A methionine at the end of a helix lay at the centre of the site, with several of the binder's hydrophobic side chains gathered around it. It belonged to an HTH arsR-type domain-containing protein from Bacillales, and the binder was a nanobody of 116 residues. All structures and binding outcomes described here were computed, not measured.

Target sequence: MRSHYETEMAKAAKALSDPIRMKILTMIKMGRQPDYQSPVCTFEPAAVCPADLQLKLGDVSPSKLSYHLKELKDEGYIKECREGKRHYYSLQPERLKQFTKDLSWLYE

Starting nanobody: QLQLVESGGGLVQAGGSMRLSCAASGSIGGYFMGWHRQAPGKQRELVAAIAGFFILYDDSVKGRFTISRDNTKNTVYLQMNSLKVEDTAVYYCARWTNNKSIKFYWGQGTQVTVSS

Predicted complex (target, then binder):
Amino acid sequence: MRSHYETEMAKAAKALSDPIRMKILTMIKMGRQPDYQSPVCTFEPAAVCPADLQLKLGDVSPSKLSYHLKELKDEGYIKECREGKRHYYSLQPERLKQFTKDLSWLYE
Amino acid sequence: QLQLVESGGGLVQAGGSMRLSCAASGSIGGYFMGWHRQAPGKQRELVAAIAGFFILYDDSVKGRFTISRDNTKNTVYLQMNSLKVEDTAVYYCARWTNNKSIKFYWGQGTQVTVSS
């Protein structure tokens, strides 16, 4: 348990340890805004497309945005849905709940 | 039956300041609250949002605008400093939550005009 806990908690925390990724999470939490230009995702109308995220993030290149989204997705903080040629992202809040629960072991 | 009423708009010279207020007829806790703006011929764009202690600004206003709220008065504010002609728009207060069918509640809007 000790090595498993330490390794898994470090991976989980590393994905969140970037201000750009935290901003991406808050934008995905807020959901699709009226001026987003990408088509609405049929299965989840609140989901957001990378093109709209990039427009709002300023100086983050497409490749840097793709890297950040992959980091969040690989740790399960966001989920991806494909519709046509577009990728859509939404939160997986249960993963964040699990992370905070696992952290609480350190102080319980 | 939520009502959102904006106030504080008007005419101001470039470089000036203005404070917008949005009074809600119900609780604003537990929701995103924010300001969107719509300039002539443009889409309504997010300017600033607040939920709990999280705050997000559009890059075009970061460092110049400050969003805040008073939950006891169910009121959201937008302090706008260093105003530019490009900030000219109708400013709308909004309340929303992210769910499968994202839904916005809008105020009637208040005009902000920045003259050069």

Residues were numbered sequentially along each chain, without an antibody scheme. The methionine was target Met30, followed by a loop through Gly31, Arg32, Gln33, Pro34 and Asp35. The nanobody met this surface with its framework as well as its three binding loops, CDR1 to CDR3. Each mutant was made from the best design so far and compared with it.

## Mutant 1: positions 102 and 104

The first mutant had tyrosine in place of Ile102 and serine in place of Phe104, both in CDR3. The isoleucine had rested on target Gly31 and Ala46, the phenylalanine on Gln33 and Pro34. It scored far below the starting design. No reliable bound structure emerged, so crowding by tyrosine could not be distinguished from loss of the ring.

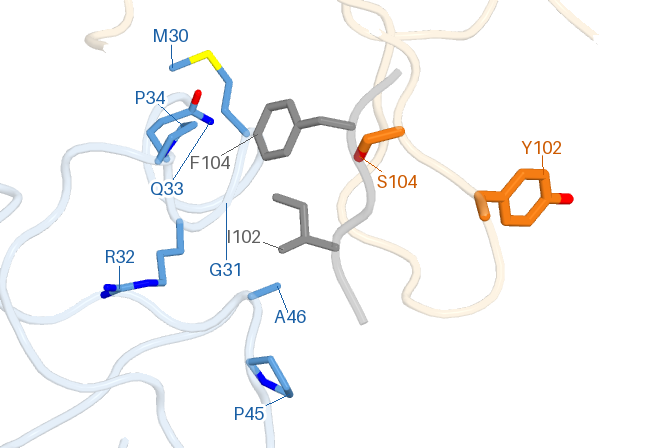
Tyrosine in place of Ile102 and serine in place of Phe104, overlaid on the earlier pose, with old side chains gray, new ones orange and target residues, including Gly31, Pro34 and Ala46, blue. The close-ups each come from a single predicted structure, whose polar contacts are dashed; a bond that most other predictions lack is treated as absent in the text.

## Mutant 2: positions 49, 56 and 98

CDR2 received serine in place of Ala49, which had grazed target Met30, and isoleucine in place of Leu56, which had leaned on it. CDR3 received tyrosine in place of Asn98, a hydrogen-bond partner of the target backbone at Ile28 and Lys29. Predicted binding was reduced. The binder's placement was uncertain, although tyrosine seemed too long to reproduce asparagine's bonds.

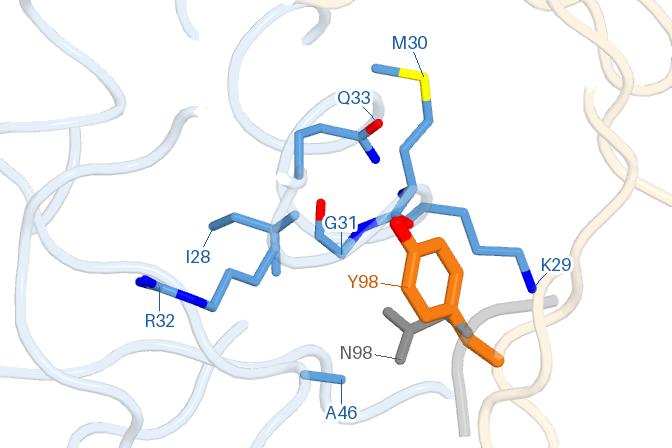
Tyrosine in place of Asn98, overlaid on the earlier pose beside target Ile28, Lys29 and Met30.

## Mutant 3: positions 49 and 104

Serine in place of Ala49, at the edge of target Met30, was paired with leucine in place of Phe104, which had covered target Gln33 and Pro34. The pair ranked far lower and yielded no dependable complex. Hydrophobicity alone may have been insufficient at position 104, but the serine could also have been responsible.

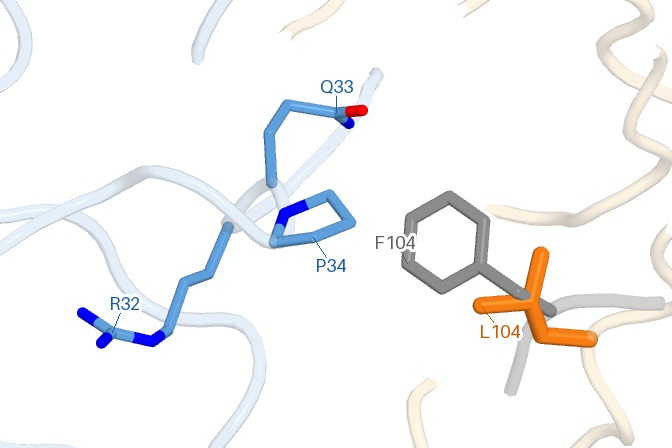
Leucine in place of Phe104, overlaid on the earlier pose beside target Arg32, Gln33 and Pro34.

## Mutant 4: positions 98 and 99

This mutant carried aspartate in place of Asn98 and threonine in place of Asn99. Besides its backbone bonds, Asn98 had touched target Lys29 and Met30, while Asn99 had only brushed Ala46. Predicted binding was essentially unchanged, and the starting design was retained.

Asp98 exchanged the backbone bonds for a salt bridge to target Lys29. Binder Lys100 gained a backbone bond to target Ala46, while binder Asp58 lost its salt bridge to Lys56. Gains and losses may have cancelled.

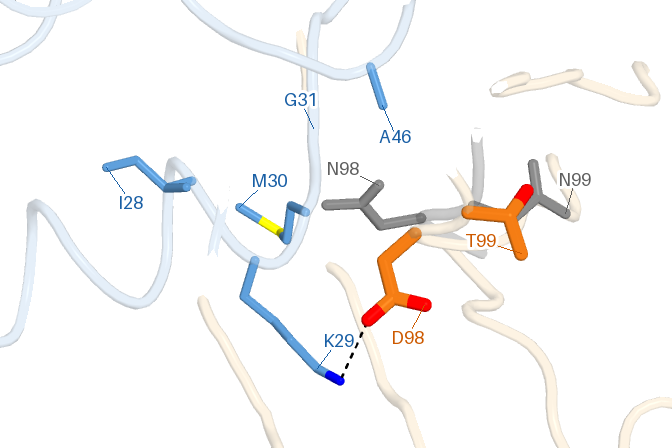
Aspartate in place of Asn98 and threonine in place of Asn99, near target Lys29 and Ala46.

## Mutant 5: positions 57, 96 and 102

The swaps were threonine in place of Tyr57 and tyrosine in place of both Trp96 and Ile102. Tyr57 had made no lasting contact, Trp96 in CDR3 had lain against target Met30 and hydrogen-bonded to its backbone, and Ile102 had met Gly31 and Ala46. The mutant scored far below the starting design. Without a trustworthy model of the complex, the cause remained open.

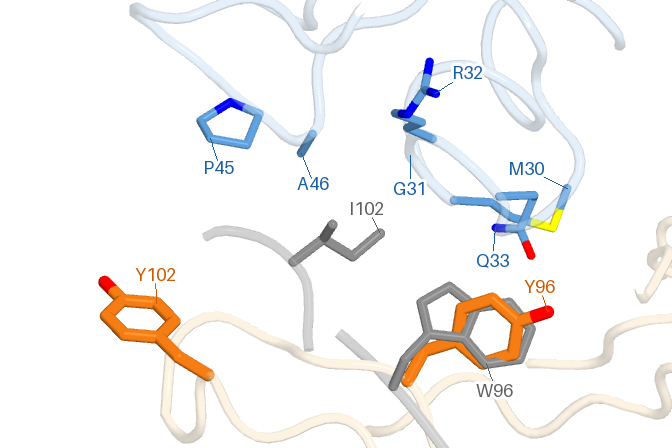
Tyrosine in place of Trp96 and Ile102, overlaid on the earlier pose near target Met30, Gly31 and Ala46.

## Mutant 6: positions 53, 98 and 104

Glycine in place of Phe53, a CDR2 residue with no steady partner, accompanied serine in place of Asn98 and glutamine in place of Phe104. The latter two had held the target's helix end and its Gln33 and Pro34, respectively. Predicted binding was greatly reduced, and no clear binding arrangement emerged. The CDR3 swaps were the likelier causes, since both altered existing contacts.

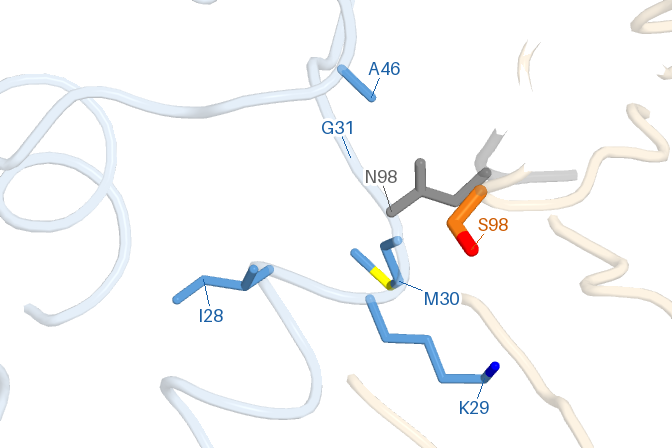
Serine in place of Asn98, with target Ile28, Lys29 and Met30.

## Mutant 7: positions 56 and 98

Proline in place of Leu56, a neighbour of target Met30, was combined with aspartate in place of Asn98, the partner of the Ile28 and Lys29 backbone. This mutant ranked higher and became the best design so far.

Pro56 reached target Thr26 as well as Met30, and Asp98 paired with Lys29. Binder Lys100 bonded to the target backbone at Ala46 and Ile102 reached Pro45, while Asp58 released Lys56 and Phe104 left Gln33. Because aspartate had brought no gain in mutant 4, the fit of proline's compact ring against the helix was the likelier benefit, though it was not tested alone.

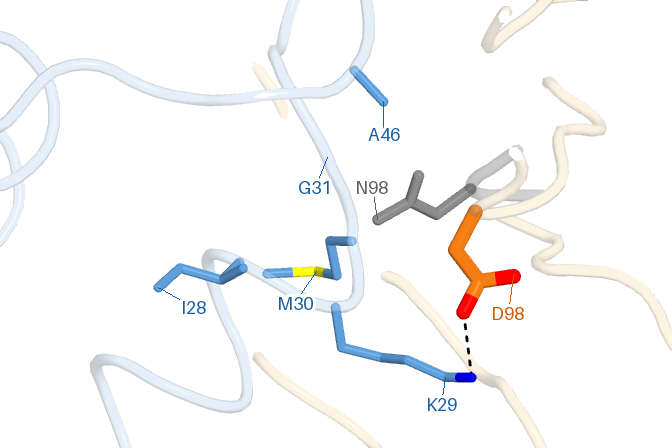
Aspartate in place of Asn98, with target Ile28, Lys29 and Met30.

## Mutant 8: positions 53, 55 and 98

Glycine in place of Phe53 and alanine in place of Ile55 trimmed two CDR2 side chains that lacked stable contacts. Asparagine in place of Asp98 removed the charge that had paired with target Lys29. Predicted binding was improved, and all three swaps were carried forward.

Asn98 again bonded to the target backbone at Ile28 and Lys29, its amide donating hydrogen bonds as a carboxylate cannot. Binder Phe54 settled on target Thr26, and Phe104 lay against Gln33 and Pro34. Smaller neighbours may have let Phe54 approach, but the contributions could not be separated.

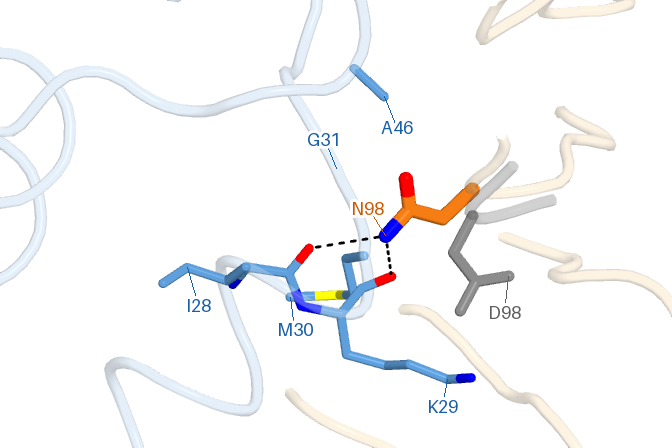
Asparagine in place of Asp98, with target Ile28, Lys29 and Met30.

## Mutant 9: position 104

The only swap was glutamate in place of Phe104, the ring over target Gln33 and Pro34. It scored far below the best design so far. Glu104 found no stable partner, and binder Asn98 lost its bond to target Ile28 and its packing, although Lys100 reached Pro45. Aromatic rings stack well on proline, and losing this one apparently unsettled other parts of CDR3.

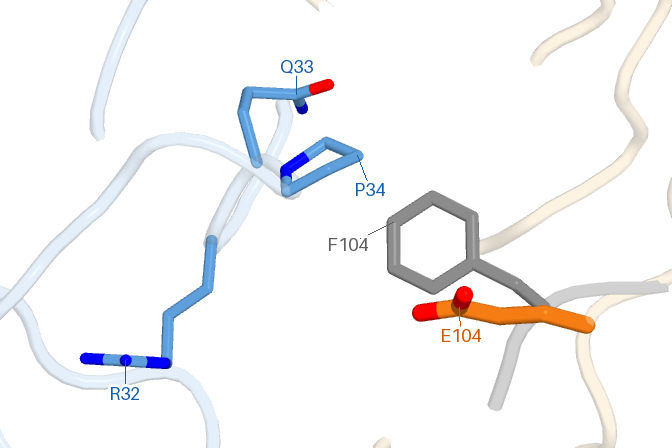
Glutamate in place of Phe104, with target Arg32, Gln33 and Pro34.

## Mutant 10: positions 32 and 104

Isoleucine in place of Phe32 altered the CDR1 contact with target Lys29 and Met30, and histidine in place of Phe104 altered that with Gln33 and Pro34. The result ranked far lower and could not be placed reliably on the target. Either smaller side chain may have offered too little nonpolar surface.

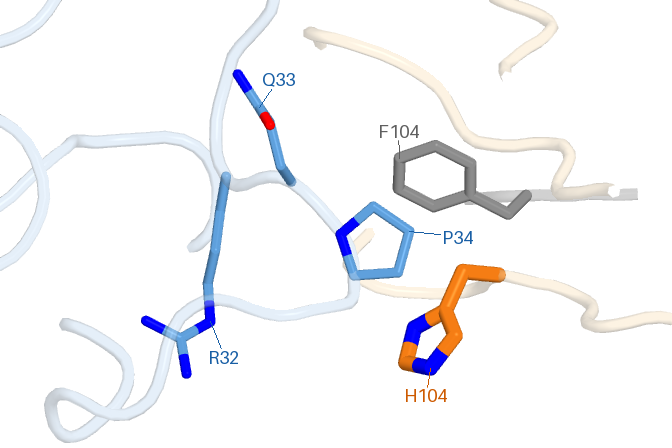
Histidine in place of Phe104, with target Arg32, Gln33 and Pro34.

## Mutant 11: positions 100, 102 and 104

CDR3 took asparagine in place of Lys100, alanine in place of Ile102 and glutamine in place of Phe104. On the target, the lysine had touched Glu44, the isoleucine Gly31 and Ala46, and the phenylalanine Gln33 and Pro34. Predicted binding was sharply reduced.

Asn100 and Gln104 bonded to the target backbone at Ala46 and Arg32, respectively, but Ala102 held no contact, and framework His36 lost its bond to target Gln33. The new polar bonds seemingly could not repay the lost hydrophobic packing.

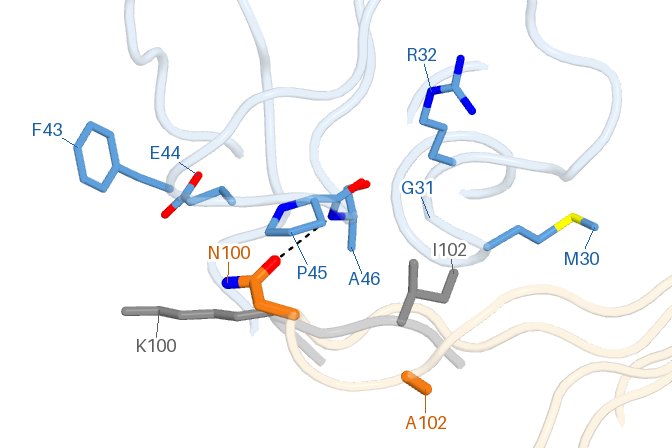
Asparagine in place of Lys100 and alanine in place of Ile102, near target Gly31, Glu44 and Ala46.

## Mutant 12: positions 56 and 96

Isoleucine in place of Pro56, which had sat on target Thr26 and Met30, came with leucine in place of Trp96, which had bonded to the Met30 backbone. The mutant ranked far lower.

Ile56 kept both of proline's partners, whereas Leu96 touched Met30 without a hydrogen bond. Binder Thr97 gained bonds to the target backbone, but Phe54, Asp59 and Asn98 lost their links to target Thr26, Lys23 and Ile28, respectively. Removal of the indole plausibly shifted the interface, though neither swap was isolated.

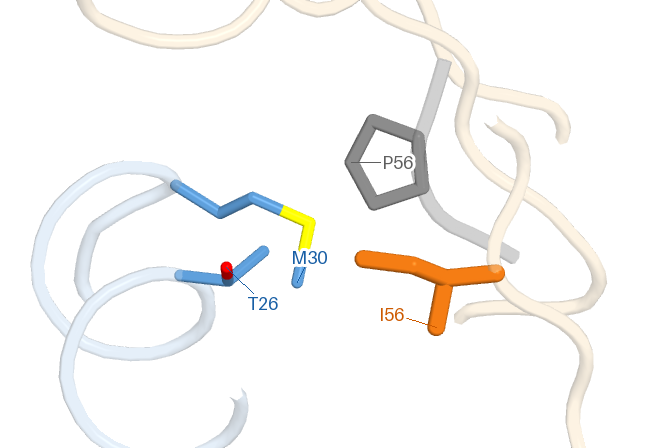
Isoleucine in place of Pro56, with target Thr26 and Met30.

## Mutant 13: position 100

Glycine in place of Lys100 removed a side chain that had rested on target Glu44. This mutant scored above the best design so far and succeeded it. Gly100 made a backbone-to-backbone hydrogen bond with target Ala46. Binder Trp96 regained its packing against Met30, while Asn98 kept only its hydrogen bonds. Lysine had made the same Ala46 bond in earlier mutants, so glycine's flexibility probably eased a conformation already within reach.

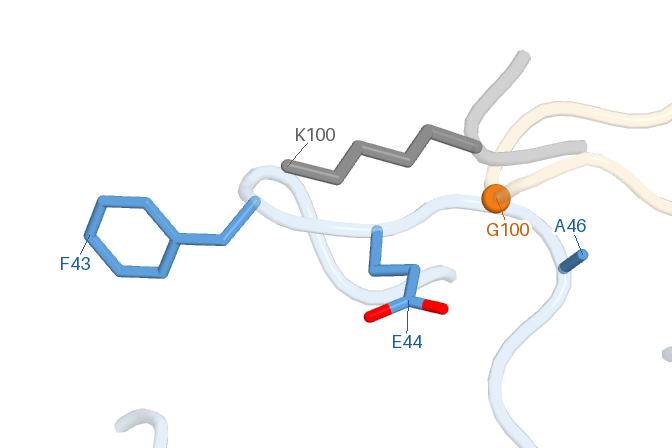
Glycine in place of Lys100, with target Phe43, Glu44 and Ala46.

## Mutant 14: positions 96, 98 and 102

Asparagine in place of Trp96 and methionine in place of Asn98 changed both side chains bonded to the backbone of the target's helix end. Tryptophan in place of Ile102 added bulk against target Gly31 and Ala46. Predicted binding was greatly reduced. The modelled complex was too uncertain to show whether lost bonds or crowding mattered more.

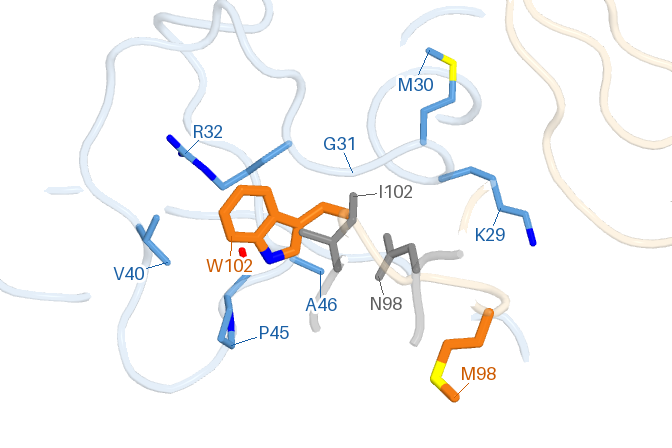
Tryptophan in place of Ile102 and methionine in place of Asn98, near target Lys29, Gly31 and Ala46.

## Mutant 15: position 32

Histidine stood in place of Phe32, which had pressed against target Lys29 and Met30. The mutant ranked lower. His32 kept both contacts and added a bond to the Lys29 backbone, yet binder Leu46 and Trp96 no longer packed against Met30. A polar ring appeared to loosen the hydrophobic enclosure, at a cost greater than the bond's worth.

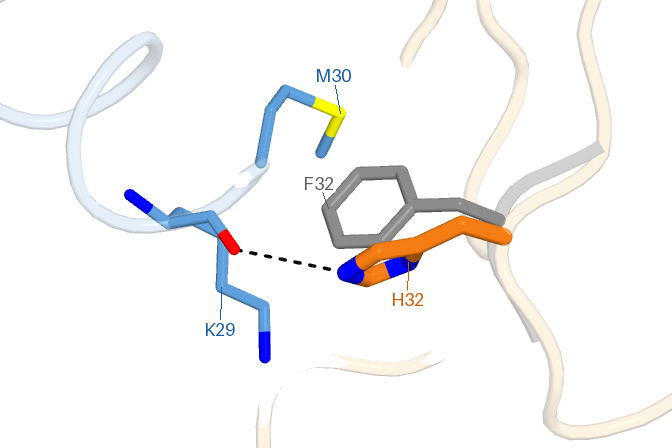
Histidine in place of Phe32, with target Lys29 and Met30.

## Mutant 16: positions 32, 54 and 102

This mutant had valine in place of Phe32, arginine in place of Phe54 and alanine in place of Ile102. Their target partners had been, in turn, Lys29 and Met30, Thr26, and Gly31 and Ala46. It scored far below the best design so far, with no credible docked structure. Hydrophobic surface had been removed from all three loops, and any of those losses could have contributed.

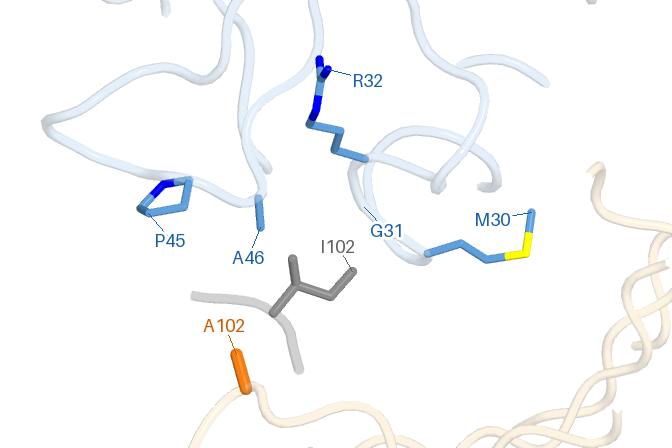
Alanine in place of Ile102, overlaid on the earlier pose near target Gly31, Pro45 and Ala46.

## Mutant 17: positions 96 and 100

Leucine in place of Trp96 and tyrosine in place of Gly100 changed the residues bonded to the target backbone at Met30 and Ala46. The combination ranked far lower, and its contacts could not be established. The result echoed mutant 12, again casting suspicion on Leu96, though tyrosine may also have restricted the loop.

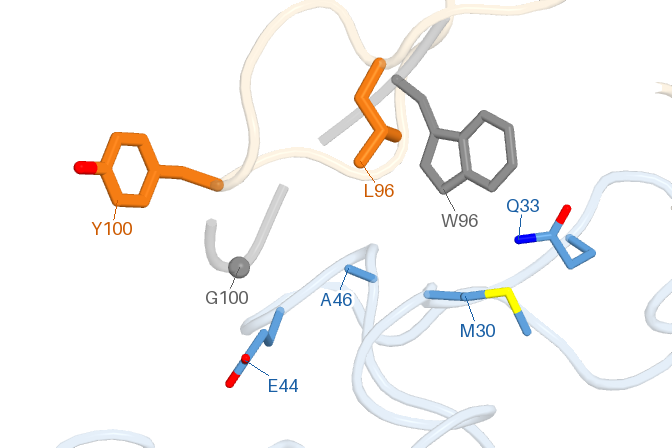
Tyrosine in place of Gly100 and leucine in place of Trp96, overlaid on the earlier pose near target Met30, Glu44 and Ala46.

## Mutant 18: position 58

Serine was put in place of Asp58, a CDR2 residue that had once paired with target Lys56 but no longer held a steady contact. Predicted binding was about the same, and the swap was not kept. Ser58 also found no partner, which probably explained the tolerance.

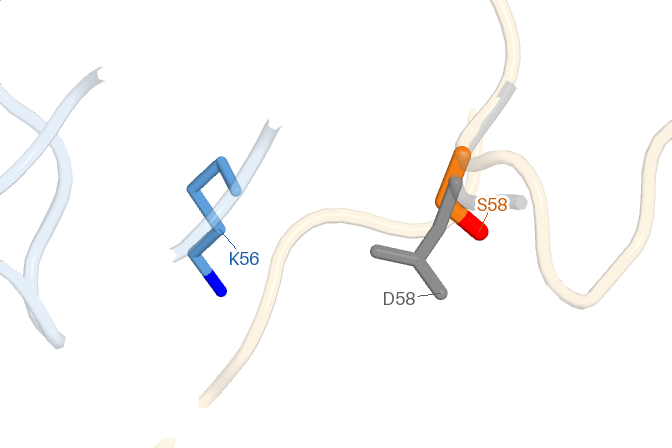
Serine in place of Asp58, with target Lys56.

## The resulting design and its interface

Mutant 13 was the best design overall and ranked far higher than the start, with a confidently predicted interface. It carried glycine in place of Phe53, alanine in place of Ile55, proline in place of Leu56 and glycine in place of Lys100.

Final nanobody: QLQLVESGGGLVQAGGSMRLSCAASGSIGGYFMGWHRQAPGKQRELVAAIAGGFAPYDDSVKGRFTISRDNTKNTVYLQMNSLKVEDTAVYYCARWTNNGSIKFYWGQGTQVTVSS

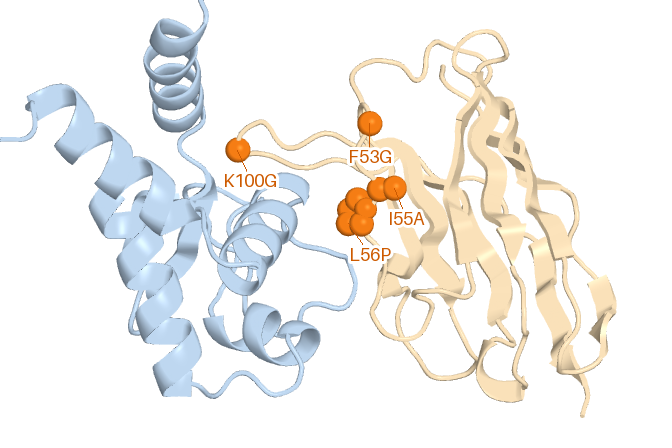
The whole final complex, with the target pale blue, the binder pale orange and side chains that differ from the start as orange spheres.

The predictions favored a hydrophobic enclosure for target Met30, built from binder Phe32, Leu46, Pro56 and Trp96 and extended to target Thr26 by Phe54 and Pro56. They also favored hydrogen bonds to the target backbone, from an indole at position 96, an amide at 98 and the main chain of a glycine at 100. A medium-sized aliphatic residue at 102 suited target Gly31 and Ala46, and phenylalanine at 104 suited Gln33 and Pro34, supported by framework His36 and Trp106. At the rim, binder Asp59 paired with target Lys23, whereas the charge at position 58 was dispensable.

The clearest things to avoid, each shown by a single swap, were glutamate at 104 and histidine at 32. Every mutant that replaced Trp96, Ile102 or Phe104 ranked far lower, although the first two were never changed alone. Across the series, the predictions favored keeping nonpolar packing intact over trading it for additional hydrogen bonds.